# Exploring a nanobody interface, swap by swap

The target is 6-carboxy-5,6,7,8-tetrahydropterin synthase from the Parcubacteria group. The site facing the binder, a 120-residue nanobody, combines strands, loops and a helical surface.

Target sequence: MKAVYLTKRFHFESAHRMLNTNFSEAENDEYFGKCQNVHGHNYVLEVTVAGIIDPEKGYFVNLHDLLSDIQNKVIDKIDHQYLNDILPGCKNKPVTIEVVSRWIWNNLNKELPQYNFYKLRLWETPDNSVEIYK

Starting nanobody: QVQLQESGGGSVQAGGSLRLSCVASGSISSINAMDWYRQAPGKQRELVAGINNNGNIIYGDFVKGRFTISRDNAKNTVYLQMDSLKPEDTAVYYCAARVEVEAYQFERYWGHGTQVTVSS

Backbone model:
């Protein structure tokens, strides 16, 4: 039996900054430069689930339930939010694309353990992405 | 399908104000967020402000305190009030809508853009 991989794309818009309030102004300027200011992105997220097709049903996941679960339990928490205020422990710390991606990955697996999440890919701009694999 | 029409752009002196409007038409019941973006020549498009159906509002850092997004659901219109304008705000401003085209499947639609020019 061969695994099948289903990838779905999601969009959300969020704002963040790369600032550590425990650092001096000079340190923040050196480490983060202009990124220490709040700015927003149109994020694109791809989520990949894996499974083995049920031979009687011809699918391995109910697509409507998968999309609804991801949207309602993960994406809606961060859509049109200031991520520094939402992500645990990040109010006074930098929120990078890597941090956002890790939070999404952890939240997917925590909230939706019924799915076999295989991979995610998050774009902050068309040129910048992070991938996380199971 | 959704159509977006921006208006209210133009030229203004630094320190001045403009109010942008974006009217949505077509399959408007499927819209779940409306946002303003801007793009200056040679630069990447950047989020200015956004509002979703839950009423959550975000702004880009360069905007904080100077611009205000609002909407009028009766007119299917989103506004961007821009105060204390600076020359670096010069850009084409685009309205964008996030539209549910099928259950939990979304696409973005863009307006044609309106030019904002701020002279010193």
């Amino acid at each position: 039996m061969k695994a099948v991989y289903l990838t779905k794309r999601f969009h959300f818009e969020s704002a963040h900054r790369m600032l550590n309030t425990n650092f001096s102004e000079a340190e923040n300027d050196e480490y983060f430069g202009k990124c220490q200011n709040v700015h927003g992105h149109n994020y694109v997220l791809e989520v990949t689930v894996a499974g083995i097709i049920d031979p009687e049903k011809g699918y391995f996941v109910n697509l409507h339930d998968l999309l609804s679960d991801i949207q309602n339990k993960v994406i809606d928490k961060i859509d049109h939010q200031y991520l520094n205020d939402i992500l645990p422990g990040c109010k006074n710390k930098p929120v990078t694309i890597e941090v956002v991606s890790r939070w999404i990955w952890n939240n997917l697996n925590k909230e939706l353990p019924q799915y076999n999440f295989y991979k995610l890919r998050l774009w902050e701009t068309p040129d910048n992405s992070v991938e996380i694999y199971k | 399908q959704v159509q977006l029409q921006e208006s209210g752009g133009g030229s203004v002196q630094a320190g001045g104000s403009l109010r942008l409007s974006c009217v949505a038409s077509g399959s408007i019941s499927s819209i779940n967020a409306m946002d303003w973006y801007r793009q200056a020549p040679g630069k990447q498009r950047e989020l200015v402000a956004g509002i979703n159906n839950n009423g959550n509002i975000i702004y880009g850092d360069f905007v904080k305190g100077r611009f205000t997004i609002s909407r009028d659901n009766a007119k299917n219109t989103v506004y961007l009030q821009m105060d204390s304008l600076k020359p670096e705000d010069t850009a084409v401003y685009y309205c964008a809508a996030r539209v549910e085209v099928e259950a939990y499947q979304f696409e973005r639609y863009w307006g044609h853009g309106t030019q904002v020019t701020v002279s010193s």

All structures and binding changes here are computational predictions, not experimental observations. Numbering is sequential along each chain and follows no antibody scheme.

Initially, the binder's CDR1 and CDR2 loops gather around target H80. CDR3 reaches acidic target E13 and D79 and the helical surface from H64 to Q71, while the framework meets target N37, V38, G40 and N42. Each variant is built on the best design so far, the current lead.

## 1. N52Q

In CDR2, N52 hydrogen-bonds to target D79 and rests against H80. Benchmarked against the current lead, N52Q ranks far lower for predicted binding. No reliable pose emerges. Glutamine keeps the amide, so its extra length may be the problem.

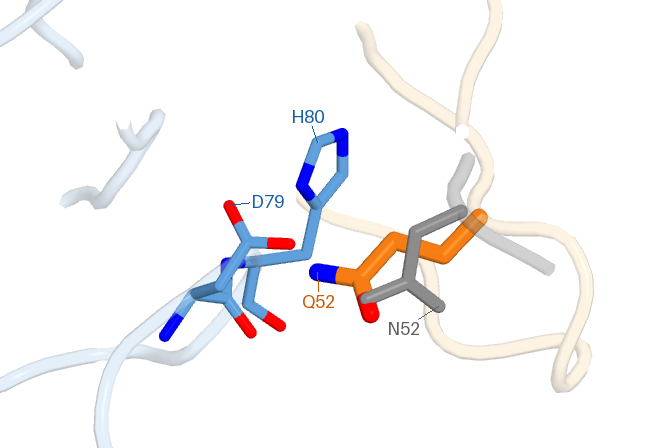
N52Q overlaid on the earlier pose, with the old side chain gray, the new one orange, and target D79 and H80 blue. These views use one predicted model apiece and draw its polar contacts as dashes; only those that persist from model to model count as bonds in the text.

## 2. A33S

A33 in CDR1 grazes target H80. After A33S, the binder is predicted to bind far more loosely. The model cannot place it confidently, and alanine's faint contact does not explain so large a loss.

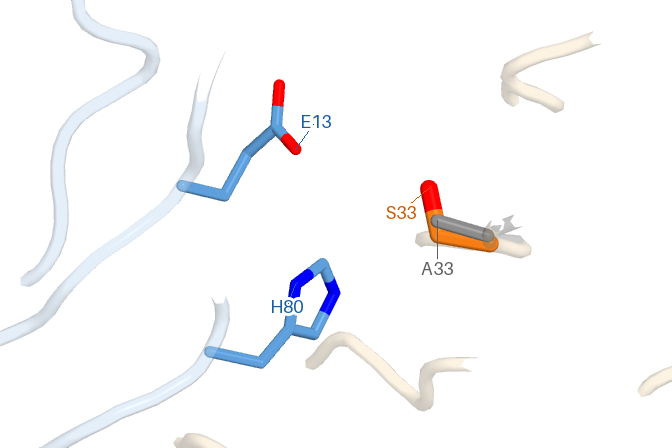
A33S overlaid on the earlier pose, with target E13 and H80.

## 3. D35S/Y104R/F106Y

D35 in CDR1 hydrogen-bonds to target H80, near the like-charged E13. In CDR3, Y104 lies against target H64, L67, S68 and Q71, hydrogen-bonding to S68, and binder F106 also meets Q71. Together, these swaps are predicted to be severely detrimental to binding. The pose is uncertain, and no single swap can be blamed.

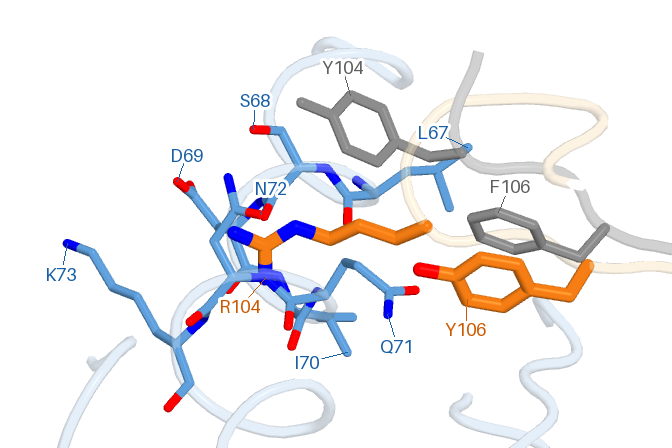
Y104R/F106Y overlaid on the earlier pose, with target L67 through K73.

## 4. F106Y

This swap adds a hydroxyl to the CDR3 ring resting on target Q71. The model suggests that F106Y leaves affinity about where it was, so the lead stays. Tyrosine keeps the contact, and its hydroxyl apparently adds little.

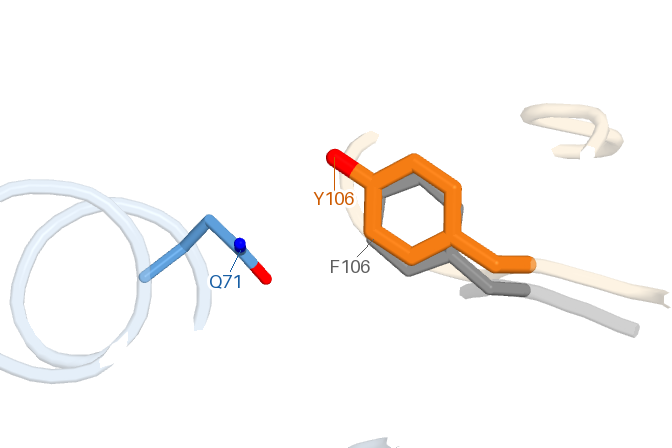
F106Y beside target Q71.

## 5. N54K

N54 in CDR2 has no lasting contact with the target. In the N54K variant, predicted recognition is improved, making it the current lead. The lysine lies against target D76 and forms a salt bridge, so the gain probably comes from pairing with this helical acid.

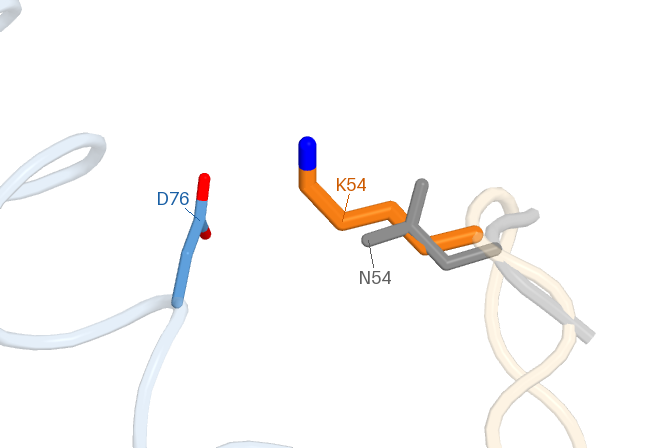
N54K beside target D76.

## 6. N52D

This swap puts an acid where binder N52 meets target D79 and H80. Against the current lead, N52D ranks far lower for predicted binding. There is no dependable pose, but aspartate would lose the amide's hydrogen-bond donor and could repel D79. Taken with N52Q, this suggests that both length and chemistry matter.

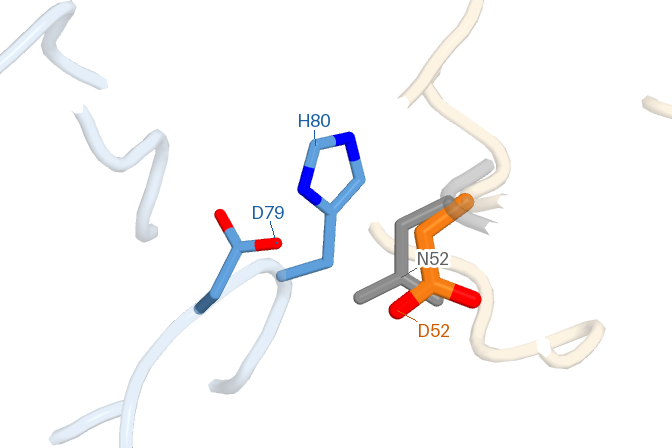
N52D overlaid on the earlier pose, with target D79 and H80.

## 7. Q105K

Q105 in CDR3 only brushes target K8 and L67. After Q105K, the binder is expected to bind much as before, and the swap is dropped. Lysine finds no steady partner, consistent with a peripheral position.

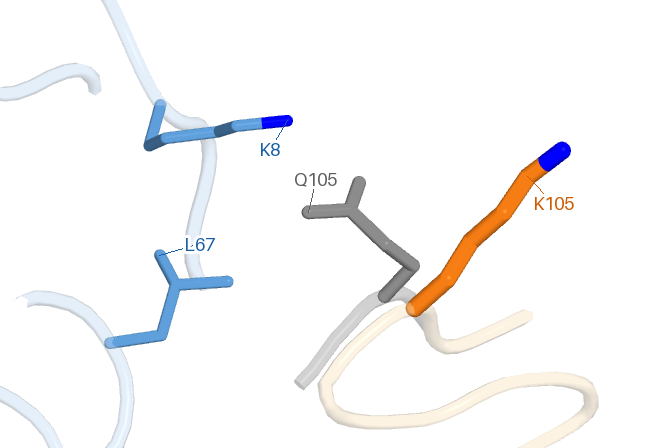
Q105K with target K8 and L67.

## 8. G50I

G50 in CDR2 makes marginal contact with target H80. Applied to this binder, G50I is predicted to be highly detrimental to binding. No convincing pose results, perhaps because a branched side chain crowds the space around H80.

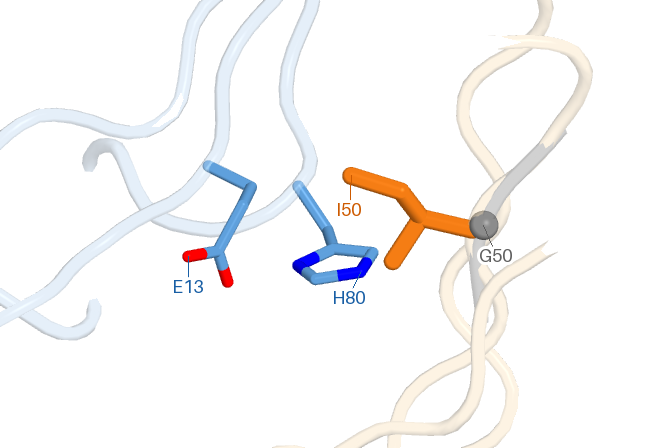
G50I overlaid on the earlier pose, with target E13 and H80.

## 9. Y104H

In the current lead, Y104 covers target L67, S68 and Q71 and hydrogen-bonds to S68. The model suggests that Y104H leaves affinity roughly unchanged, so tyrosine stays. Histidine still meets L67 and S68 but loses Q71 and the hydrogen bond, implying that neither is essential for this residue.

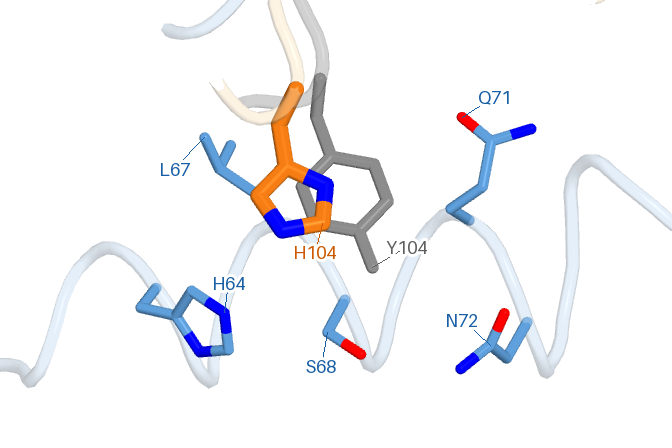
Y104H with target H64, L67, S68, Q71 and N72.

## 10. I58G

I58 in CDR2 nestles against target S14, H80 and Q81. In the I58G variant, predicted recognition is far poorer than in the current lead. Its placement is unreliable. Removing the side chain probably sacrifices packing across target strand and loop, and may also loosen the binder's backbone.

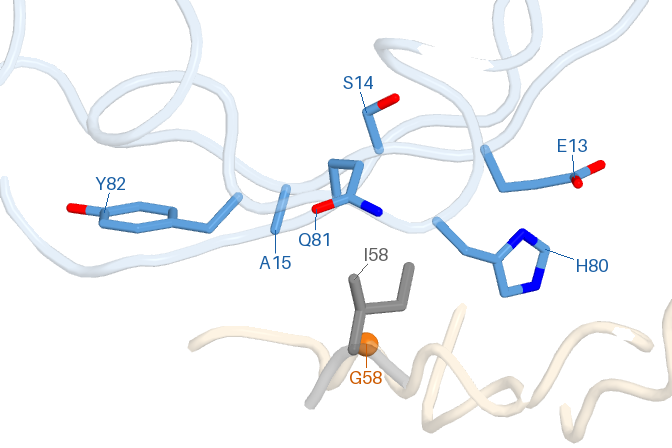
I58G with target E13 through A15 and H80 through Y82.

## 11. D35S/I58V/R98K

Binder D35 hydrogen-bonds to target H80, and binder I58 touches target S14, H80 and Q81. R98 in CDR3 forms salt bridges with target E13 and D79. Compared with the current lead, this variant ranks far lower for predicted binding.

No trustworthy pose is found. Even conservative swaps may disturb a close fit: valine is smaller than isoleucine, and lysine lacks arginine's broad charged group. D35S also appears in variant 3, which makes it a suspect, but it is never tested alone.

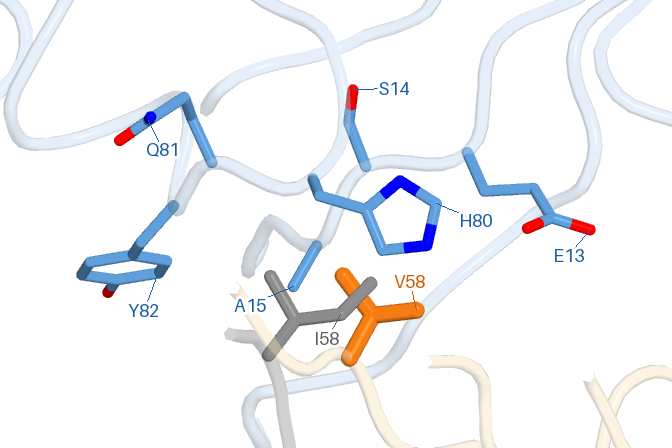
I58V with target E13 through A15 and H80 through Y82.

## 12. A103M

A103 in CDR3 lightly touches target L67. After A103M, the binder is predicted to bind more loosely, so alanine stays. Methionine does pack against target H64, which leaves the loss unexplained. An added contact is not necessarily a gain.

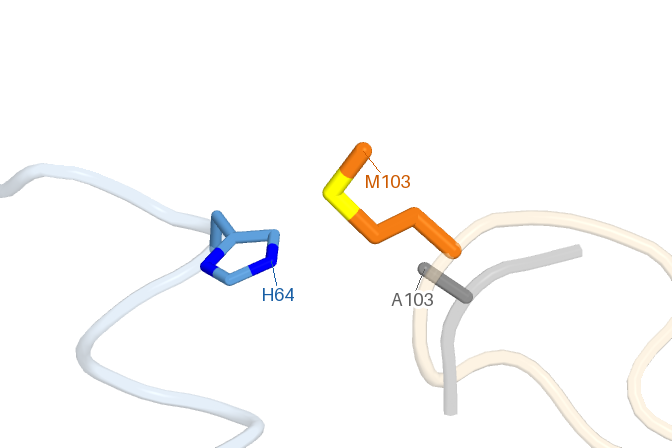
A103M beside target H64.

## 13. A33S/I51R/Y59M

A33 in CDR1 and I51 in CDR2 both graze target H80. Y59, also in CDR2, skims target A15 and V38 in the current lead. This combination is predicted to be beneficial for binding and becomes the current lead, with K54 retained.

Contacts remain faint: S33 with target E13 and H80, R51 with target H80, and M59 with target V38. They do not explain the gain, and no single swap can be credited. Since A33S alone fares so badly in the starting design, its effect seems to depend on the surrounding sequence.

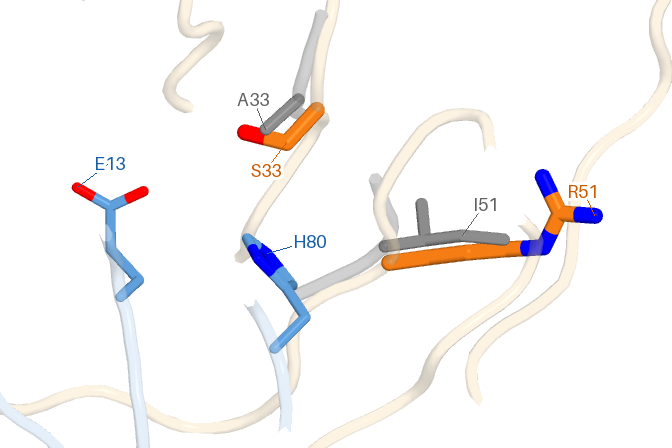
A33S/I51R with target E13 and H80.

## 14. Y104F

Binder Y104 now rests on target H64, L67, S68 and Q71, still hydrogen-bonding to S68. The model suggests that Y104F leaves affinity about the same, and the lead is unchanged. Phenylalanine preserves the packing without the hydrogen bond. As with histidine, a ring on this helix appears sufficient.

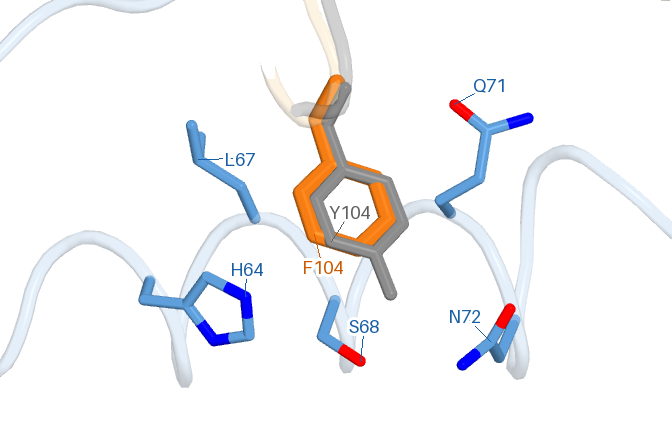
Y104F with target H64, L67, S68, Q71 and N72.

## 15. D35E/N52I/F106L

Binder D35 and N52 hydrogen-bond to target H80 and D79 respectively, while binder F106 leans on target Q71. In this variant, predicted recognition is far poorer than in the current lead. The pose is unresolved. Isoleucine cannot replace the amide's hydrogen bond, which fits the earlier losses at position 52, but the other swaps may contribute.

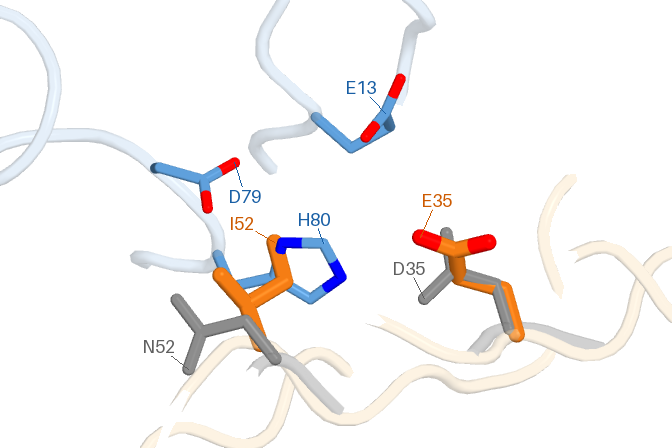
D35E/N52I overlaid on the earlier pose, with target E13, D79 and H80.

## 16. F106H

Here a smaller, polar ring replaces binder F106, which sits against target Q71. Benchmarked against the current lead, F106H ranks higher for predicted binding and is kept. Histidine only brushes target H11 and Q71, so contacts offer no clear explanation. It may suit these polar surroundings better than the larger phenylalanine or tyrosine.

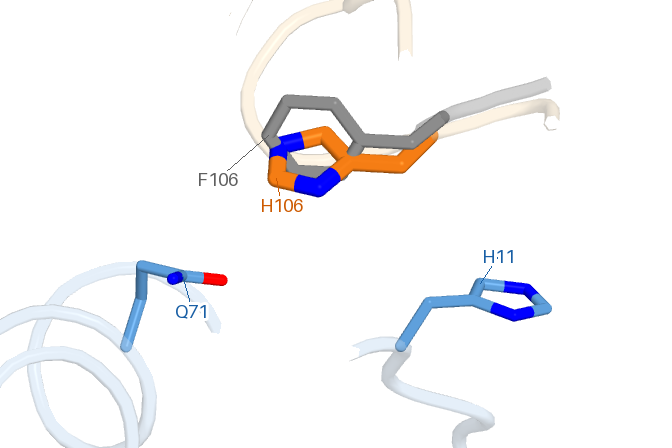
F106H with target H11 and Q71.

## What this target wants from a binder

The best design carries A33S/I51R/N54K/Y59M/F106H. It ranks far above the start for predicted binding, and its interface is modelled with confidence.

Final nanobody: QVQLQESGGGSVQAGGSLRLSCVASGSISSINSMDWYRQAPGKQRELVAGRNNKGNIIMGDFVKGRFTISRDNAKNTVYLQMDSLKPEDTAVYYCAARVEVEAYQHERYWGHGTQVTVSS

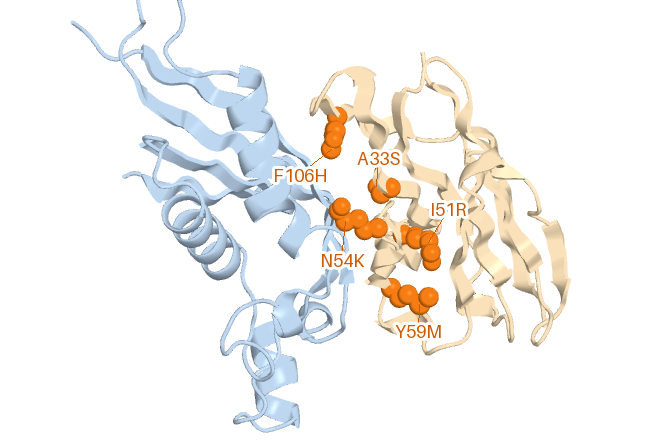
The final complex, with the target pale blue, the binder pale orange, and side chains that differ from the start as orange spheres.

The predictions favor a close fit around target H80. On the binder, that means asparagine at 52 to hydrogen-bond with target D79, isoleucine at 58 for packing, glycine at 50 to leave room, and probably aspartate at 35.

They also favor positive charge facing the target's acids. Binder K54 reaches target D76, binder R98 pairs with target E13 and D79, and binder R108 also pairs with E13, though only K54 is tested alone. The binder's framework residues Y37, L47 and D61 keep contact with the target but are never varied.

Along the helix, tyrosine, phenylalanine and histidine serve about equally at binder position 104, while histidine is preferred at 106. Binder S33, R51 and M59 are supported only as a set.

The predictions argue against adding bulk at 50 or 103, stripping the side chain from 58, and making 52 longer or acidic.